# Side-chain swaps in a minibinder against sigma-70

A tyrosine near the end of the target's chain stood out at this site, with both the first and second helices of a 64-residue, three-helix minibinder resting against it. The target was RNA polymerase subunit sigma-70 from Sphingobacteriaceae, possibly just one domain of it.

Target sequence: MTTYRSYTDHELLALLKTNDESAYKEIYNRFWFVLYGHAKRMLTDDEDAEDVVQDVFLTLWTKSEIIDLKTSLSSYLYTVVRNKIFDRFDHAKVKSKYIASLEKFIERGNYEADFLIREKQLHELIQQEINCLPEKMREIFKLSRHSNLSYQEIAEQLGVSEGVVRNQVSRALKILRSKFGIAILIYYYLN

Starting binder: MSIYKELFEIAEKIAEKLNLDQLKDAMYIFFEEADEVDDPEEKILLKSLGEKLKFFYDERKKKQ

Predicted structure:
């Protein structure tokens, strides 16, 4: 049936929610190679990449009724590919490192007052390290964090190249990452 | 919940705080940091955040 090729991704997903196998096959034909390409960049073994993509389509089929697209179908499928790839690594080791990095900045449960105190102490420690950065790097880093300016706009304001701004921010973040872990990158953008 | 769902929510919150040009800057930072770290799990995590930010950037750019 040639009509399935003319359907939008949104229309195909709506049909998939009614258990339409032809809609599923069309989505598979549209996205398999693109998703395989993404999986292959993260995984060197062709069989692992194929397995990940097959798992993605199994997930699409089994969970189609509960999928609520806030973005495009391609966006959803891409997110599922990444989740499947991450699940293939040592989940306990990665989860432990990831959670420890984030919990310094996010506290939950019955100690919210204690959480606010620890957040203030962590913020002060981060500010102390920012103040220890070389003067030029510190100025650029503070502008990048506390203004609505892009790197290009900061570069224009300071009379330097965008490459210099990006390099200085990257170097500052590397210094901070060495002391606080990779969670500092998340902290930098959420605070 | 899976760690990837948490990462997607984190990337979404970051993207919400940034204008389009800042979002481009942020995704480059995550990719550059992913290239710098030696730990393969940290590398994957940072690449994942960078790719999710790139995703939000591309979607927002299409609406302009």
């Amino acid at each position: 049936m040639t009509t399935y090729r003319s359907y939008t991704d949104h229309e195909l997903l709506a049909l998939l929610k009614t258990n339409d196998e032809s809609a599923y096959k069309e989505i598979y034909n549209r996205f398999w190679f693109v998703l395989y390409g993404h999986a292959k960049r993260m995984l060197t073994d062709d069989e692992d990449a194929e397995d990940v993509v097959q798992d993605v389509f199994l997930t699409l089929w089994t969970k189609s009724e509960i999928i609520d697209l806030k973005t495009s179908l391609s966006s959803y499928l891409y997110t599922v590919v990444r989740n499947k790839i991450f699940d293939r690594f040592d989940h306990a080791k990665v989860k432990s490192k990831y959670i420890a990095s984030l919990e310094k900045f996010i506290e939950r449960g019955n100690y919210e007052a204690d959480f606010l105190i620890r957040e203030k102490q962590l913020h002060e420690l981060i500010q102390q390290e920012i103040n220890c950065l070389p003067e030029k790097m510190r100025e650029i880093f503070k502008l990048s964090r506390h203004s609505n300016l892009s790197y290009q706009e900061i570069a224009e304001q300071l009379g330097v190249s965008e490459g210099v701004v990006r390099n200085q921010v990257s170097r500052a973040l590397k210094i901070l990452r060495s002391k606080f872990g990779i969670a500092i990158l998340i902290y930098y953008y959420l605070n | 919940m899976s760690i990837y769902k948490e990462l997607f929510e984190i990337a979404e919150k970051i993207a919400e705080k940034l204008n389009l040009d800042q979002l481009k800057d942020a995704m480059y930072i995550f990719f550059e940091e992913a290239d710098e770290v030696d730990d393969p799990e940290e590398k994957i995590l940072l690449k994942s955040l960078g790719e999710k930010l790139k995703f939000f950037y591309d979607e927002r750019k299409k609406k302009q």

That tyrosine was Y189. Each step below made one or two swaps in the working design, the best binder up to that point. All structures and outcomes reflect a model's predictions, and none were measured in a lab.

## L to M at 7, E to Q at 59

Swapping L to M at position 7 and E to Q at position 59 made no real predicted difference. Binder L7 had only grazed target Y98, and neither new side chain held a steady contact. The pose shifted, and the starting binder remained the working design.

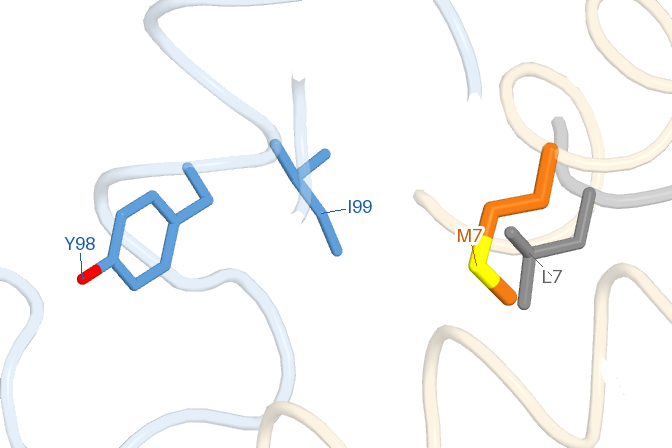
L to M at position 7 near target Y98 and I99, with the old side chain gray, the new one orange and target residues blue. In every panel, a dashed line is a polar contact in that particular model; the text goes by what most predictions agree on, which may be fewer bonds.

## I to F at 29, I to V at 44

The calculation disfavored I to F at position 29 with I to V at position 44. Binder I29 had nestled against target Y151, S170 and L173, and I44 against M42 and F89. The variant could not be placed with confidence and was dropped. A rigid ring may have crowded the space at 29, though neither swap was tested alone.

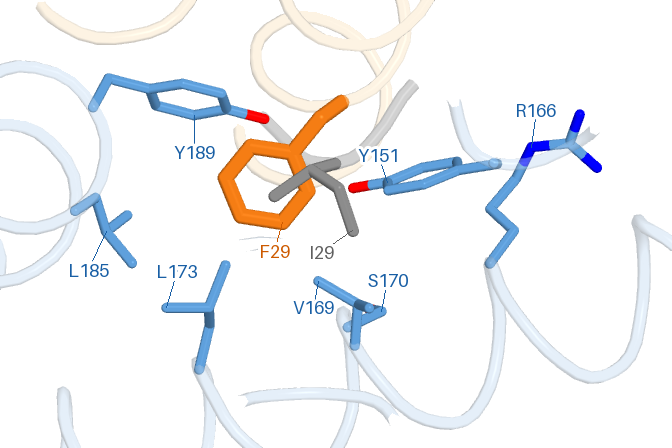
I to F at position 29 among target Y151, S170 and L173.

## S to T at 2, D to V at 25

S to T at position 2 and D to V at position 25 brought a large predicted loss. No reliable pose emerged, and both were discarded. Binder S2 had lacked steady contacts, while D25 hydrogen-bonded to the backbone of target Y151. Valine's side chain cannot do that, making it the likelier cause.

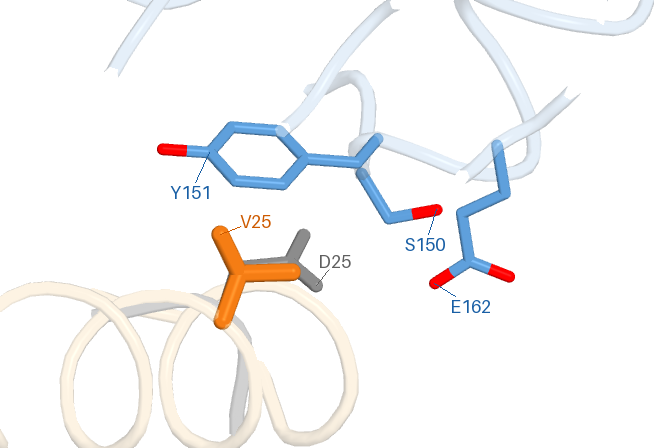
D to V at position 25, overlaid on the earlier pose near target Y151 and E162.

## Y to N at 4, D to W at 25

Y to N at position 4 plus D to W at position 25 was strongly disfavored. The rejected variant, whose pose was uncertain, gave up the binder ring that lay on target F86 and put a bulky one where the small acid had met Y151. Either could have mattered.

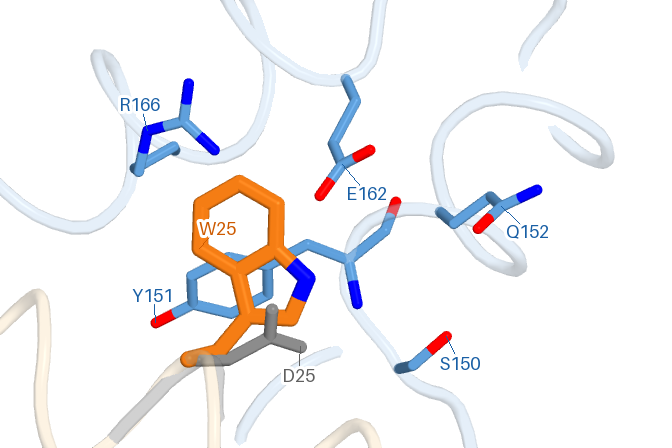
D to W at position 25, overlaid on the earlier pose near target Y151, E162 and R166.

## E to P at 32

Alone, E to P at position 32 produced a large predicted loss. Binder E32 had merely brushed target R166 and S170, so lost contacts hardly explained why the pose became unreliable. Proline lacks a backbone NH and probably disrupted the second helix. It was not kept.

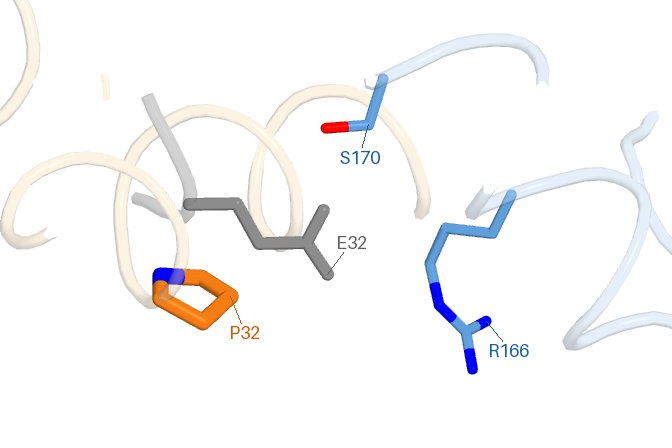
E to P at position 32, overlaid on the earlier pose beside target R166 and S170.

## I to S at 44

The prediction stayed level with I to S at position 44. The small polar serine let go of target M42 and F89, and the pose moved, suggesting that this greasy contact was dispensable. The working design kept isoleucine.

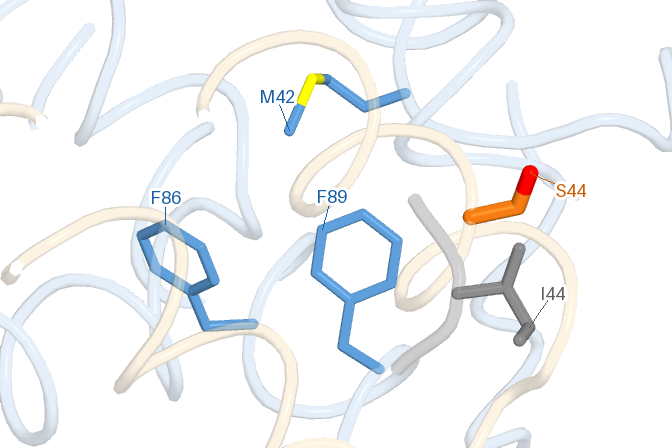
I to S at position 44 near target M42, F86 and F89.

## I to V at 3

I to V at position 3 was neither favored nor disfavored. Isoleucine had skimmed target I99, whereas the shorter valine leaned on F86. With no predicted advantage, it was not adopted.

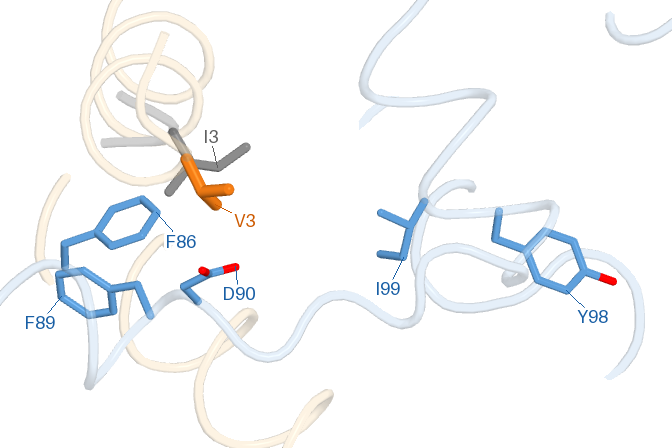
I to V at position 3 near target F86 and I99.

## E to D at 6, E to S at 59

Pairing E to D at position 6 with E to S at position 59 left the prediction about unchanged. The shorter acid lost a faint touch on target Y98 and I99, and position 59 still had no steady partner. The pose shifted, and neither swap stayed.

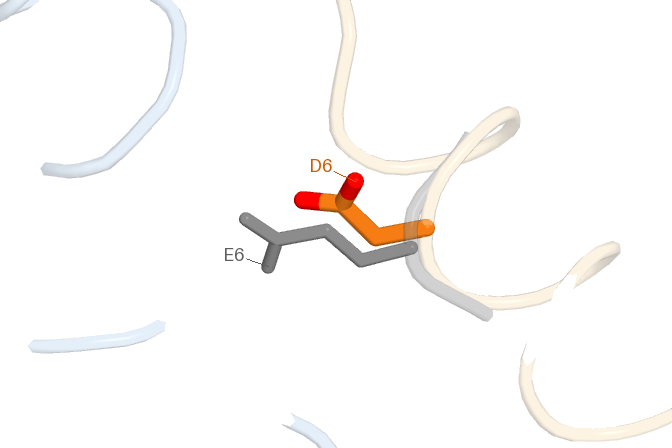
E to D at position 6, with the old binder overlaid on the new pose and no target residue close enough to draw.

## D to E at 21 and 25

D to E at position 21 and D to E at position 25 came out even in the calculation. Binder E21 reached target S150, and E25 preserved the bond to Y151's backbone, but I29 slid away from Y151 and S170. The longer acids seemed tolerated, though they were not carried forward.

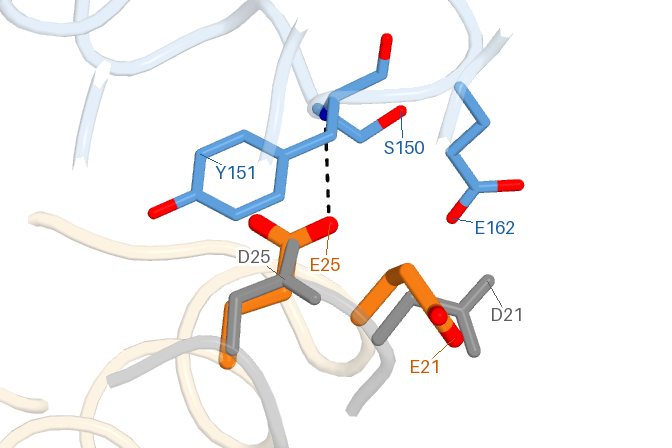
D to E at positions 21 and 25 near target S150, Y151 and E162.

## E to Q at 33

E to Q at position 33 gave a predicted gain. Glutamate had formed a salt bridge with target R177. Glutamine hydrogen-bonded to R177 and to both the side chain and backbone of S170, still resting on L185. An amide can donate as well as accept hydrogen bonds, which probably suited this spot. Binder E36 also switched its salt bridge from K174 to R177. Q33 entered the working design.

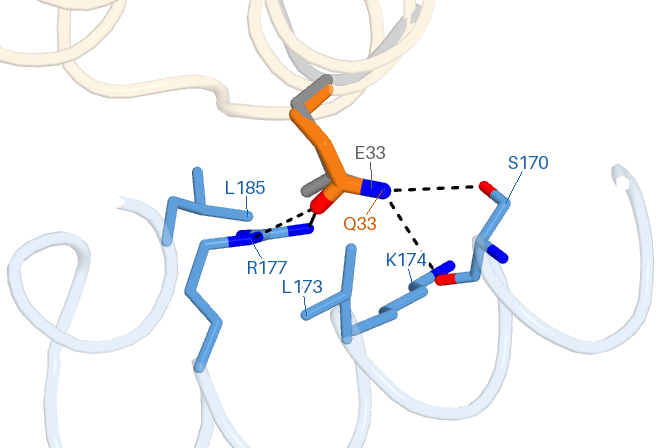
E to Q at position 33 among target S170, R177 and L185.

## E to K at 9, E to D at 36

The calculation favored E to K at position 9 together with E to D at position 36, and both were kept. Position 9 had no steady contact before or after. Binder E36 had paired with target R177 alone, while the shorter D36 bridged to K174 as well. That plausibly explained the gain, although the swaps were never separated.

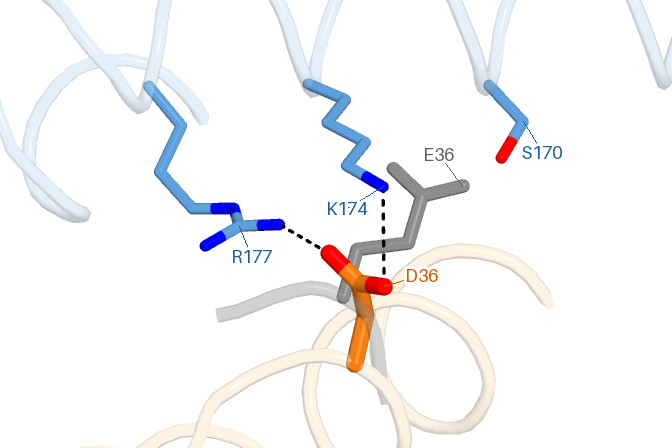
E to D at position 36 beside target K174 and R177.

## I to Q at 29, V to S at 37

I to Q at position 29 with V to S at position 37 was a predicted tie. Binder Q29 hydrogen-bonded to target Y151 and S170, where isoleucine had simply packed, while S37 loosened the contact with R177. As the pose shifted, binder L18 left Y189. Gains and losses may have canceled, and the working design stood.

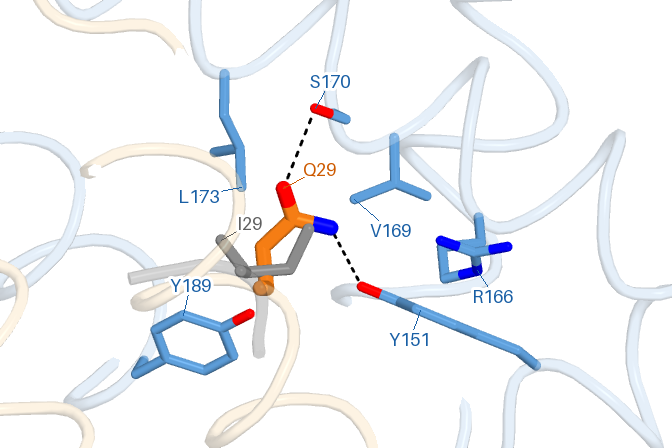
I to Q at position 29 among target Y151, S170 and L173.

## D to N at 25, E to L at 42

A predicted loss followed D to N at position 25 and E to L at position 42. Binder N25 removed the like-charge pairing with target E162 and hydrogen-bonded to E162 and R166, but lost Y151's backbone. Binder L42 still touched Y98 and I182 but could not hydrogen-bond to Y98. Either missing bond might have been responsible, and the pair was dropped.

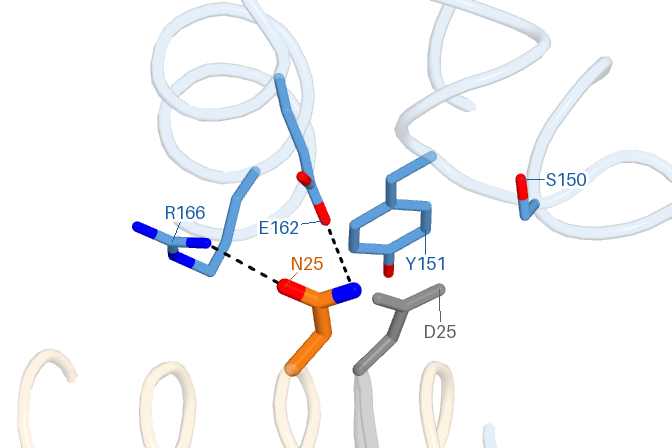
D to N at position 25 near target Y151, E162 and R166.

## F to L at 30, S to M at 48

F to L at position 30 and S to M at position 48 were heavily disfavored. Binder L30 held target L185 but no longer reached Y189. M48 spread from F86 onto M42, R82 and I85, and the pose moved. Losing the ring or wedging in a longer side chain could each have hurt, and neither swap was retained.

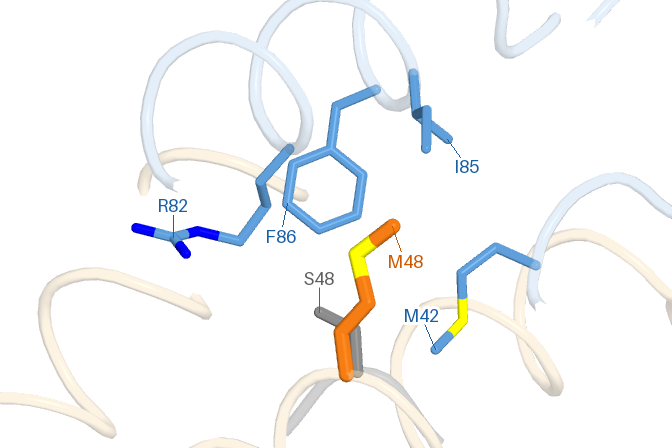
S to M at position 48 among target M42, R82, I85 and F86, with the old binder overlaid on the new pose.

## E to D at 32, K to R at 52

E to D at position 32 with K to R at position 52 yielded a predicted gain, and both joined the working design. Binder E32 had lain against target R166, whereas D32 hydrogen-bonded to S170 and formed a salt bridge with K174. R52, unlike the uninvolved lysine, sat near the like-charged R82. The aspartate looked the likelier contributor, though it was not isolated.

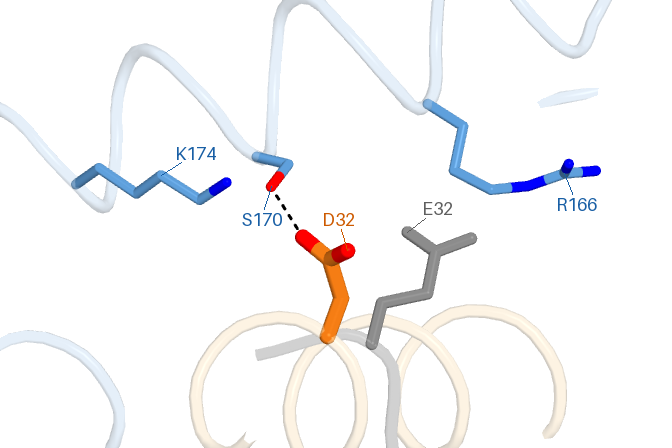
E to D at position 32 near target R166, S170 and K174.

## P to K at 40, L to M at 49

Combining P to K at position 40 and L to M at position 49 caused a large predicted loss. Binder K40 pressed on target F89, which proline had only grazed, and M49 lost a light touch on I186. These local changes explained little, but in the shifted pose binder D25 lost its bond to Y151 and I10 left I186. Both swaps were discarded.

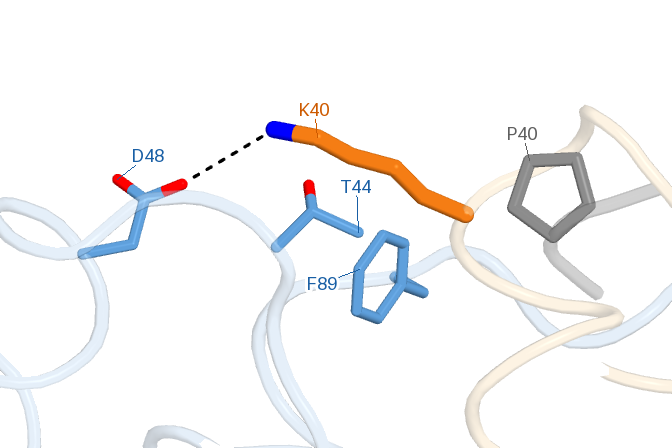
P to K at position 40 near target T44, D48 and F89.

## What the predictions favor on this target

The best design carried K9, D32, Q33, D36 and R52. The calculation strongly favored it over the start and was confident in its interface.

Final binder: MSIYKELFKIAEKIAEKLNLDQLKDAMYIFFDQADDVDDPEEKILLKSLGERLKFFYDERKKKQ

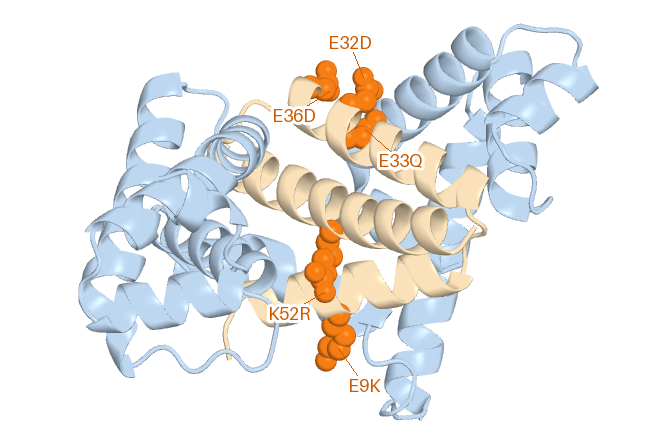
The final complex, with the target pale blue, the binder pale orange and changed side chains as orange spheres.

The predictions favored a polar face on the binder's second helix: an amide at 33 for target S170 and R177, and short acids at 32 and 36 for K174 and R177. They also favored keeping an acid at 25 to meet Y151's backbone, even with E162 nearby.

Beside this polar patch, binder I10, I14, L18, F30 and L46 covered the greasy surface around target L185, I186 and Y189, while Y4 lay on F86. Apart from the changes at 4 and 30, both in losing pairs, these went untested. Position 29 tolerated isoleucine or glutamine, and 3, 6, 7, 44 and 59 accepted substitutions.

The clearest thing to avoid was proline within the second helix. Paired swaps also cautioned against valine, tryptophan or asparagine at 25, a ring at 29, leucine at 30 or 42, lysine at 40, and methionine at 48 or 49.